# Substitutions in a nanobody against a putative addiction module antidote protein

The site on this target, a putative addiction module antidote protein from Bdellovibrionales, posed a problem of mixed chemistry. Its largely helical surface placed aromatic and aliphatic side chains among lysines and carboxylates, so a binder had to cover nonpolar groups while accommodating charges of both signs.

Target sequence: MAKGAEFKKYLSNKLLDPKFAAEYIVSAIEENDSDFLNQALGDVVKAHGIADLAEETGIARQAIYAMTSKKGNPTLQNINKILNAIGLEITIKAKKSAS

Starting nanobody (VHH) sequence: QVQLQESGGGLVQAGGSLRLSCAASGSTGPIFIMGWYRQAPGKQRELVAAILRNGSAYYANSVKGRFTISRDNAANTVYLQMNSLKPEDTAVYYCNVLERSSSFLGDSYWGQGTQVTVSS

A model of the two together, with the target as the first chain:
């Protein structure tokens, strides 16, 4: 029991590493499922601390909770603010050929 | 409830190889992380390797270059190819998966473990 709970502590700590957080979010984006993506973003913001992110970004805590819930609908501006606060930036690259 | 079926453990001489498998069944949501942990007698359970749905893999430093994790998303199965095994790799190896849910970091499920013994 206690050993199983430590896996989430390990993962929570890994989400503080920008490289891992980026791959975690990218993996969720590739599911093409906004509910899944919102929940993955929620994991990342909770691991970093929602109070600290709210202070840094100027986004209200309740707004951060709402936008990262399963049915959230975050604005691009708010997504960008949160990602920058955790050491990430949005970039665009050409989509690969369909295969 | 997600159920995990592990296989592939056993006894092998140092320098040998083993391949572990773990199949997940009964999931109701996406399994977004699969991984392998190990526990030697008297020690805490430690991460060996983890893999995201898109194939991004992460390894403990002690196994990097010798172990390869992979997954088959259609079969909800994770594999661990263990090469160049050392006596220090001796442990019970546990499969772990995270299923997406409303909980922080999803829901965690553990296999019962498979013994890997590396003789010198």
């Amino acid at each position: 029991m206690a050993k199983g709970a430590e896996f989430k502590k390990y993962l929570s700590n890994k989400l503080l590493d920008p490289k891992f957080a980026a791959e975690y979010i990218v993996s969720a984006i590739e599911e093409n499922d906004s509910d899944f993506l919102n929940q993955a973003l929620g994991d990342v913001v909770k691991a970093h601390g929602i109070a600290d992110l709210a202070e840094e970004t100027g986004i209200a805590r309740q707004a951060i909770y709402a936008m990262t819930s399963k049915k959230g609908n975050p604005t691009l501006q708010n997504i960008n603010k949160i990602l920058n606060a955790i050491g990430l930036e949005i970039t665009i690259k050409a989509k690969k050929s369909a295969s | 409830q997600v159920q995990l079926q592990e296989s592939g453990g056993g006894l092998v001489q140092a320098g040998g190889s083993l391949r572990l498998s773990c199949a997940a069944s009964g999931s109701t949501g996406p399994i977004f992380i699969m991984g392998w942990y190990r526990q030697a007698p008297g020690k805490q359970r430690e991460l060996v390797a983890a893999i995201l749905r898109n194939g991004s893999a992460y390894y403990a430093n002690s196994v990097k270059g010798r172990f390869t994790i992979s997954r088959d998303n259609a079969a909800n199965t994770v594999y661990l190819q263990m090469n160049s095994l050392k006596p220090e790799d001796t442990a019970v190896y546990y499969c772990n998966v995270l299923e997406r849910s409303s909980s922080f970091l999803g829901d965690s499920y553990w296999g019962q473990g498979t013994q890997v013994t590396v003789s010198s």

Residues were numbered sequentially along each chain, without an antibody numbering scheme. All structures, and all verdicts on whether binding rose, fell or held steady, came from computation rather than measurement. Each trial altered the working design, meaning the best nanobody so far, and was compared with it.

## 1. S56T+R100A

S56T+R100A was disfavored by the calculation. In CDR2, threonine kept the serine's hydrogen bond to target E23. In CDR3, R100 had hydrogen-bonded to target Y24, packed against F36 and Q39, and formed a salt bridge with D43, whereas alanine retained only the F36 contact. Losing the arginine's reach and charge was the likelier cause, although the substitutions were not tested separately.

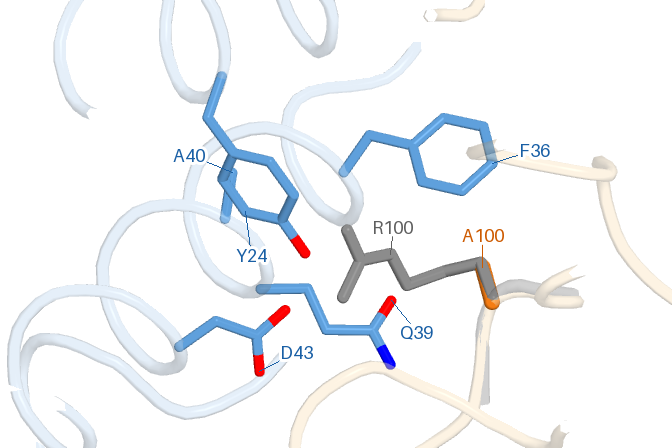
R100A near target Y24, F36, Q39 and D43, with the old side chain gray, the new one orange and target residues blue. Throughout, dashed lines are the polar contacts of just the one model drawn; only those that persist from model to model count as bonds in the text.

## 2. S56F+L98Q

Predicted affinity was essentially unchanged by S56F+L98Q, and the pair was not retained. F56 lay against target E23 in place of the serine's hydrogen bond. In CDR3, Q98 still touched target F7 but exchanged the leucine's contact with L11 for a hydrogen bond to Y24. Gains and losses may have offset each other.

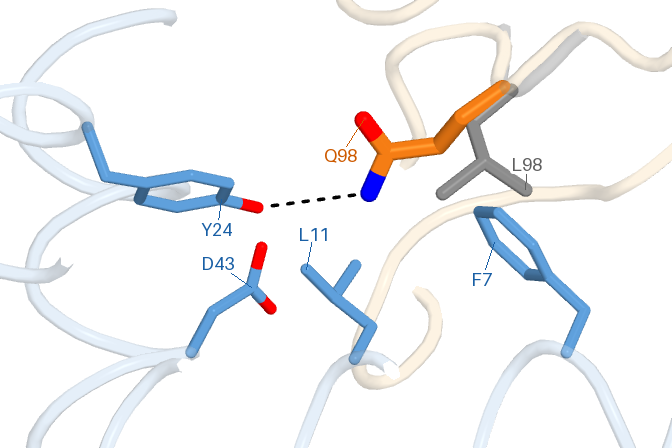
L98Q with target F7, L11, Y24 and D43.

## 3. S102A

S102A performed about as well as the working design in silico and was set aside. Serine and alanine alike only grazed target Q39, suggesting that the hydroxyl at this CDR3 position contributed little.

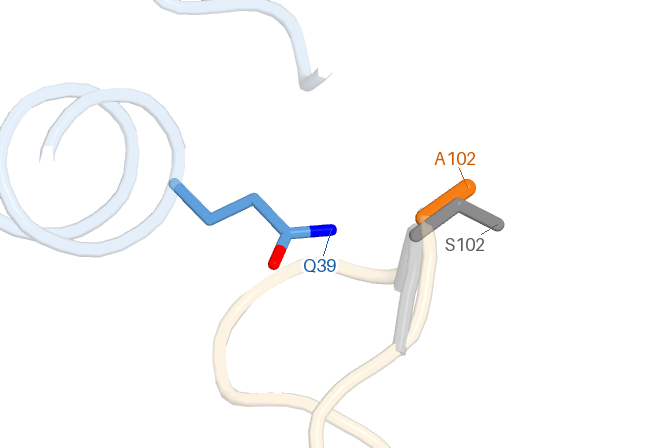
S102A beside target Q39.

## 4. F104I

F104I was predicted to impair binding. The CDR3 phenylalanine had rested against target S12, D43, K46 and A47, with its backbone hydrogen-bonded to K8. Isoleucine made no persistent contact, and binder R100 lost its hold on target Y24, Q39 and D43 while pairing with E31. Hydrophobicity alone seemed insufficient, and the ring probably helped to position the loop.

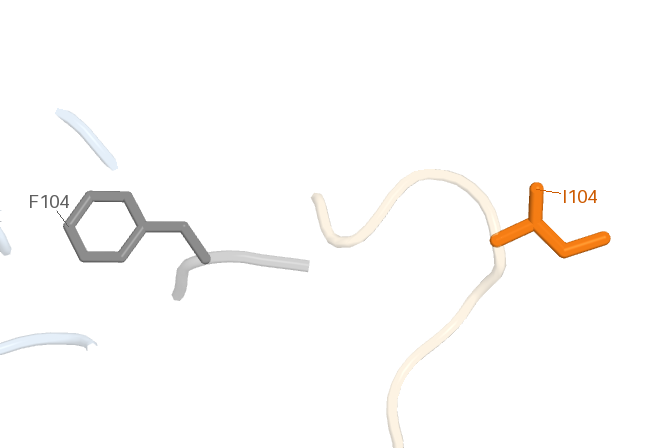
F104I, with the old binder overlaid on the new pose and no target residue near enough to draw.

## 5. R100P+S108T

R100P+S108T underperformed in silico. Proline only brushed target F36 and Q39 and could not reproduce the arginine's hydrogen bond or salt bridge; it may also have constrained the loop. Further along CDR3, T108 made firmer contact with target G4, while framework W110 lost its own. The result echoed trial 1, again with a second substitution present.

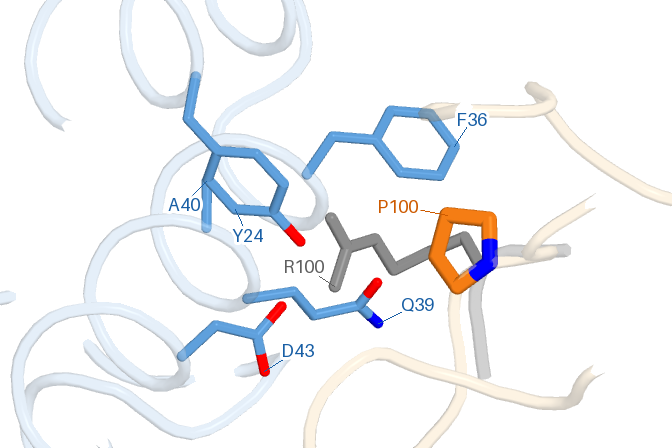
R100P with target Y24, F36, Q39 and D43.

## 6. L52F+R53L

Predicted affinity decreased with the CDR2 pair L52F+R53L. F52 added target F20 to the leucine's contacts with E23, Y24 and S27. L53 stayed against target E31 but could not form the arginine's salt bridge, and binder R100 lost contact with target Y24 and Q39. Either the missing charge or the larger ring could have been responsible.

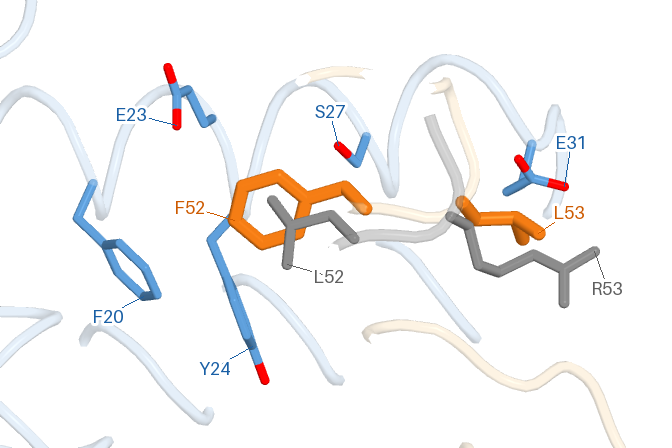
L52F+R53L with target F20, E23, Y24, S27 and E31.

## 7. L98F

L98F was predicted to diminish binding. The ring remained on target F7 but touched K8 instead of L11. Binder F104 meanwhile lost target S12 and A47, and binder W110 lost G4. Since the more flexible glutamine had been tolerated in trial 2, a bulky, rigid ring here plausibly displaced its neighbors.

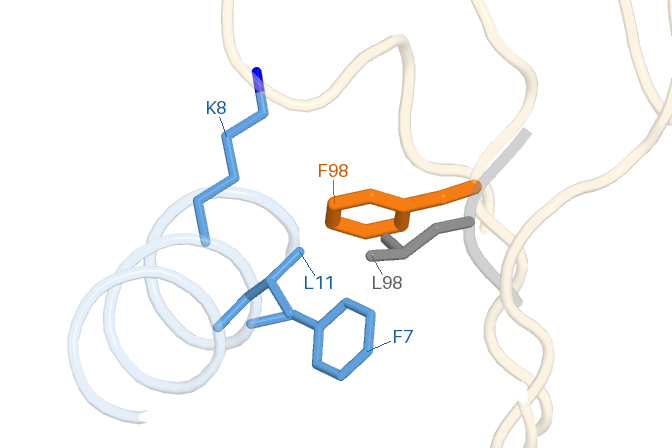
L98F with target F7, K8 and L11.

## 8. Y58D

Y58D was favored by the calculation and became the working design. The CDR2 tyrosine had packed against target F20, whereas aspartate hydrogen-bonded to Y10 and formed a salt bridge with K14. This polar pairing apparently outweighed the lost aromatic contact. Elsewhere, binder I33 shifted from target Y24 toward F7, binder S56 lost its hydrogen bond to E23, and framework R45 came near the like charge of target K3.

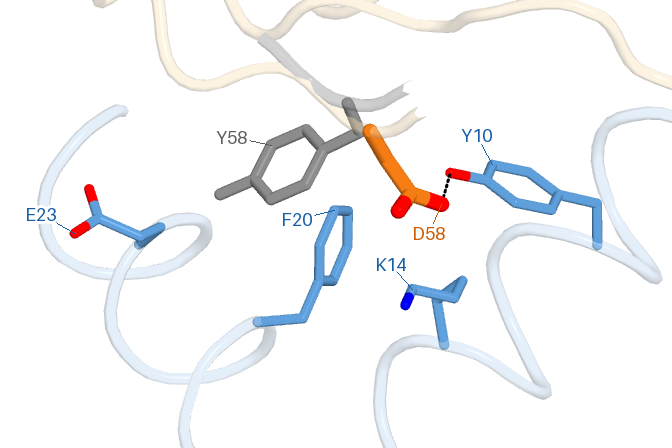
Y58D with target Y10, K14, F20 and E23.

## 9. S103I+F104V

On the Y58D background, S103I+F104V was strongly disfavored by the calculation. S103 had only skimmed target K8, but F104 had bonded to K8 through its backbone and packed against D43 and K46. Neither replacement maintained contact with the target. Trial 4 pointed to the missing ring, although adjacent β-branched residues may also have distorted CDR3.

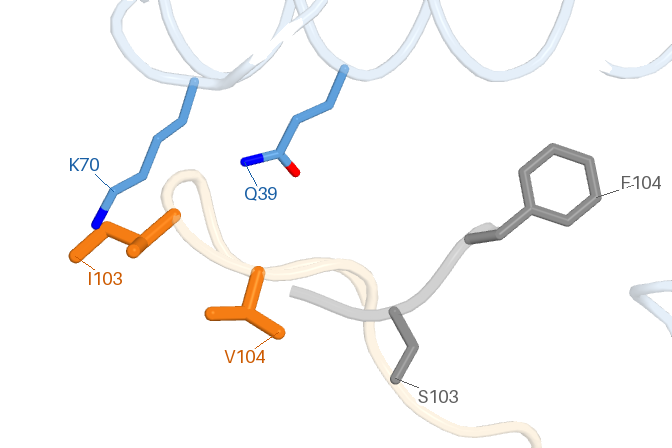
S103I+F104V near target Q39 and K70, with the old binder overlaid on the new pose.

## 10. I33V+S102D

I33V+S102D was predicted to boost binding, and both substitutions joined Y58D in the working design. In CDR1, the smaller valine preserved contact with target F7. D102 lay at the fringe of target Q39 and K70, and binder R53 gained contact with target F36. A weak attraction to K70 was conceivable, but the contacts did not clearly explain the gain or assign it to either substitution.

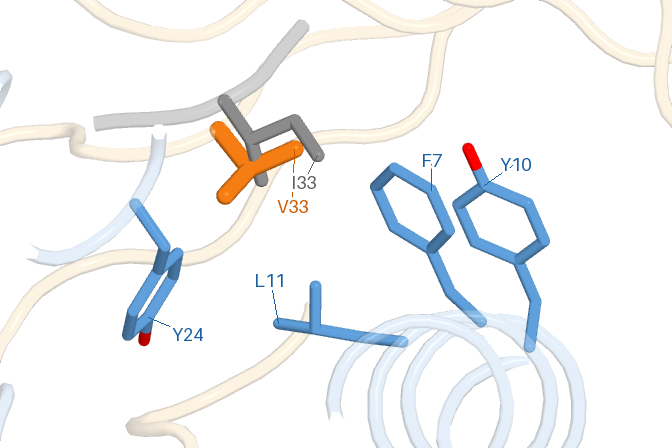
I33V with target F7, Y10, L11 and Y24.

## 11. A50N+L105N

Predicted affinity decreased sharply with A50N+L105N, and no reliable binding arrangement was obtained. In CDR2, A50 had sat against target F7 and Y10. In CDR3, L105 had contacted target K8, L11, S12 and D43, with a backbone hydrogen bond to D43. Polar amides probably suited these close-packed positions poorly, but the new contacts could not be assessed.

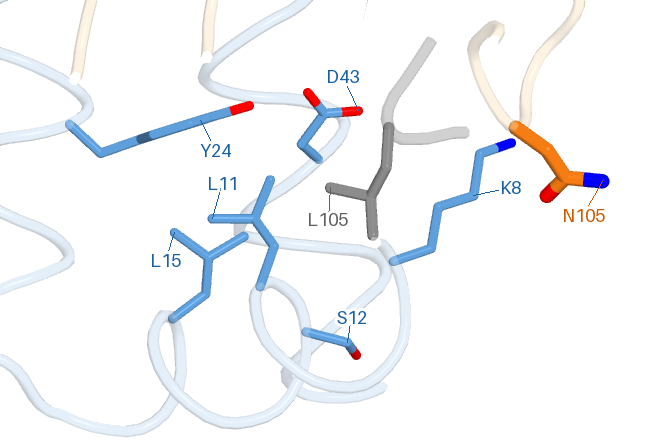
L105N overlaid on the earlier design's pose, with target K8, L11, S12, L15, Y24 and D43.

## 12. S56N+R100S

S56N+R100S underperformed by a wide margin in silico. N56 lay against target E23 much as serine had, although nearby binder N54 lost its backbone hydrogen bond to target S27. S100 touched target F36 and hydrogen-bonded to Q39, but no longer engaged Y24 or D43. As with alanine and proline, a short neutral residue appeared unable to replace the arginine.

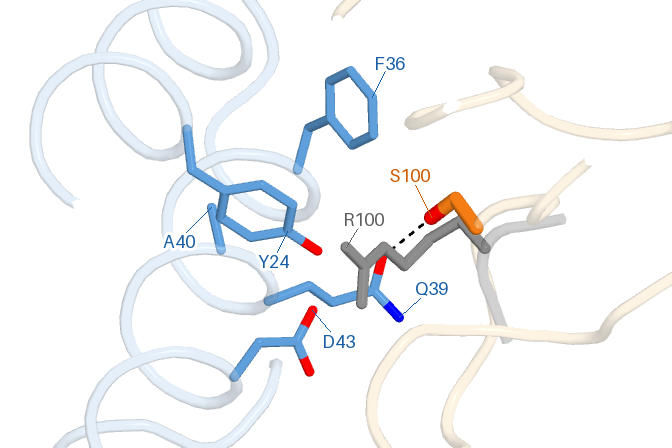
R100S with target Y24, F36, Q39 and D43.

## 13. L98G+D102S

L98G+D102S was predicted to impair binding severely. Glycine left little contact with target F7, and binder Y37 and A50 also lost that ring. Restoring S102 removed the marginal contact with target K70. Loosened packing around F7 offered a plausible explanation, though the reversal of a substitution from trial 10 may have contributed.

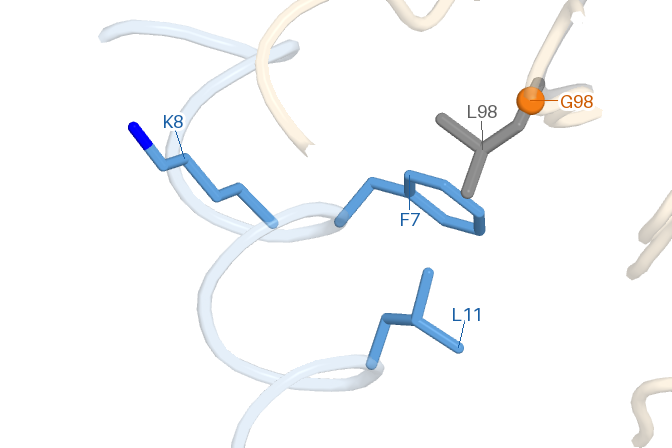
L98G with target F7, K8 and L11.

## 14. N96W+F104E

The calculation heavily disfavored N96W+F104E. In CDR3, W96 added target Y10 to the asparagine's contact with F7, while binder A50 lost F7, possibly through crowding. E104 formed a salt bridge with target K46 but gave up the packing against D43 and the backbone bond to K8. The added charge pair did not rescue the combination.

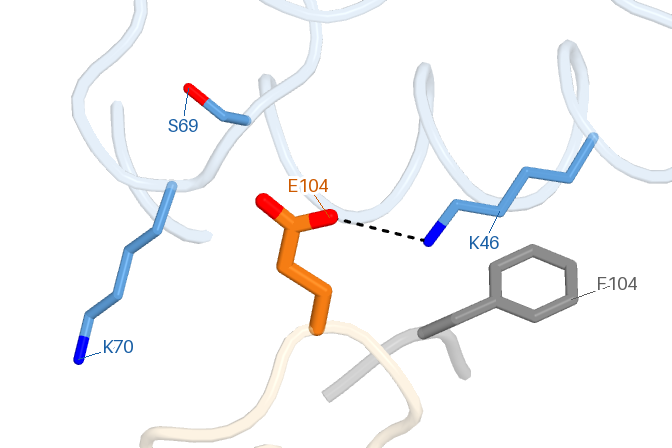
F104E with target K46, S69 and K70, with the old binder overlaid on the new pose.

## 15. F32Y

With F32Y alone, predicted affinity decreased. The CDR1 phenylalanine had contacted target Y24 and F36. Tyrosine kept Y24 and hydrogen-bonded to it, but lost F36. The new bond apparently did not repay the lost aromatic packing and the cost of desolvating a hydroxyl.

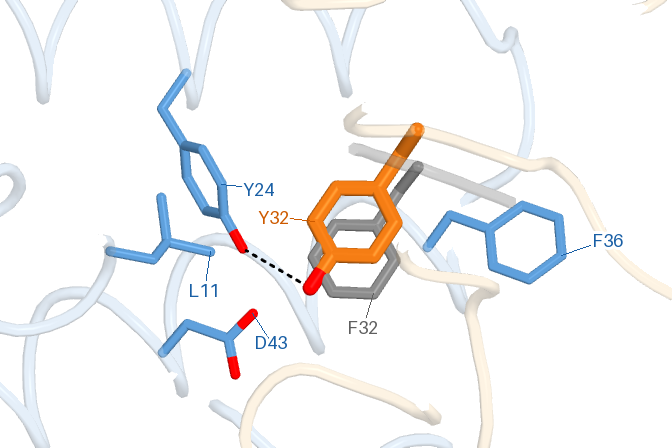
F32Y with target L11, Y24, F36 and D43.

## 16. A50G+S103N

A50G+S103N was predicted to diminish binding. Glycine lost the alanine's contacts with target F7 and Y10, while N103 remained peripheral, like the serine. Binder D102 gained backbone-mediated hydrogen bonds with target K46 and K70, but framework R45 lost a salt bridge with E6. Removing the methyl group may have left a gap beside the target's rings.

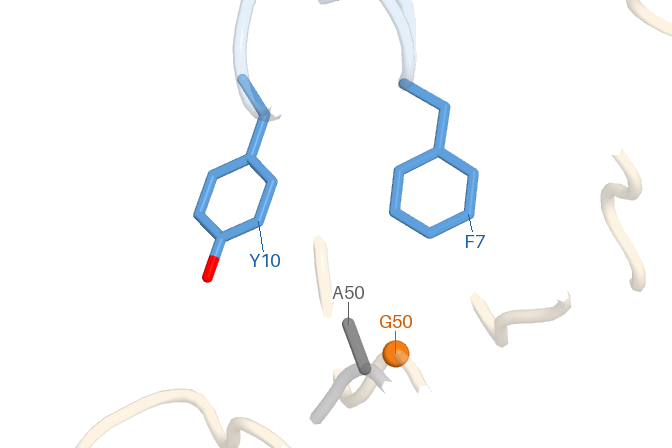
A50G with target F7 and Y10.

## 17. F104W+L105I

F104W+L105I markedly underperformed in silico. Tryptophan still packed against target D43 and K46 but lost the backbone bond to K8. Isoleucine kept target K8 and L11 but lost S12 and D43, including the backbone bond to the latter. Although each preserved its chemical class, their altered shapes together seemed to unseat the CDR3 backbone.

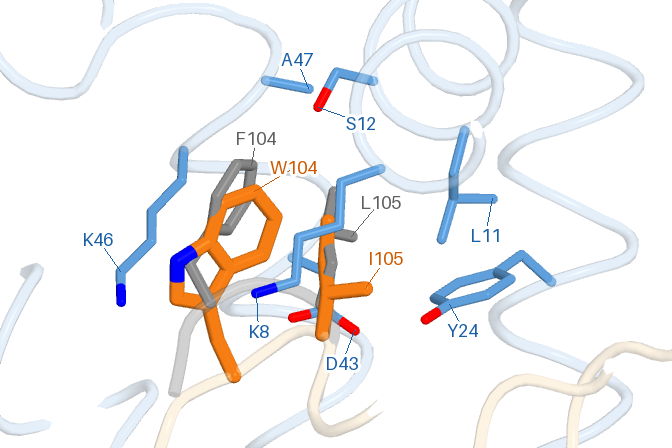
F104W+L105I with target K8, L11, S12, D43, K46 and A47.

## 18. N54T+L105T

A large decrease in predicted affinity followed N54T+L105T. In CDR2, T54 touched target V26 and S27 and hydrogen-bonded to E23, but lacked the asparagine's backbone bond to S27. T105 made no lasting contact with the target. Loss of the leucine was the likelier cause, consistent with trials 11 and 17, although none changed that position alone.

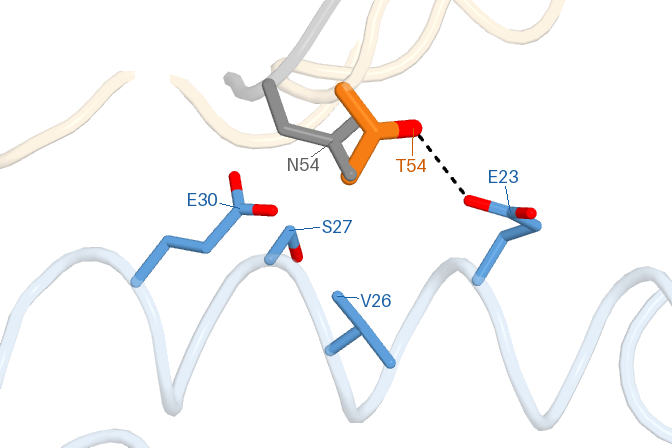
N54T with target E23, V26, S27 and E30.

## The final design

The best design overall came from trial 10 and carried I33V+Y58D+S102D. It far outperformed the starting nanobody in silico, and its interface was predicted with confidence.

Final nanobody sequence: QVQLQESGGGLVQAGGSLRLSCAASGSTGPIFVMGWYRQAPGKQRELVAAILRNGSADYANSVKGRFTISRDNAANTVYLQMNSLKPEDTAVYYCNVLERSDSFLGDSYWGQGTQVTVSS

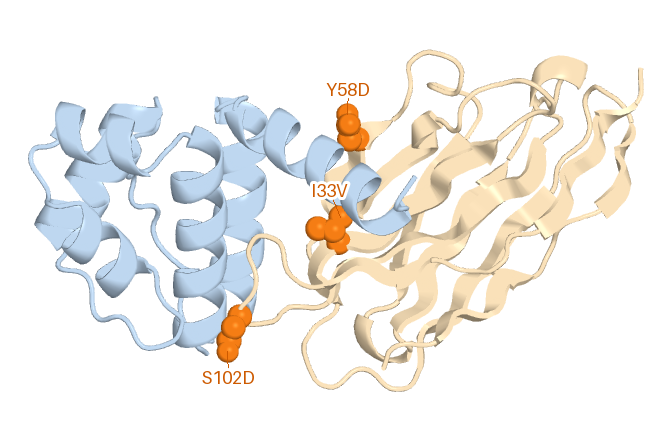
The whole final complex, with the target pale blue, the binder pale orange and side chains that differ from the start as orange spheres.

## What the predictions favored

The predictions favored close nonpolar packing around the target's aromatic residues. Target F7 was surrounded by binder V33, Y37, A50, N96 and L98, with alanine apparently suited to position 50 and a medium-sized side chain to position 98. Target Y24 and F36 preferred phenylalanine to tyrosine at binder position 32.

In CDR3, the preferred residues were a long, positive arginine at position 100, reaching target Y24 and D43, phenylalanine at 104 against D43 and K46, and leucine at 105 against L11. Backbone hydrogen bonds to target K8 and D43 accompanied this arrangement. The evidence for R100 and L105 came only from paired substitutions.

In CDR2, aspartate at position 58, facing target Y10 and K14, gave the only predicted gain traceable to a single substitution. The best design also kept binder R53 paired with target E31. Binder positions 56 and 102 appeared more permissive.

The calculations argued against shortening R100, reshaping F104 or L105, placing a ring at position 98, and introducing glycine beside target F7. New hydrogen bonds or salt bridges were generally not enough when the packing around these anchors was lost.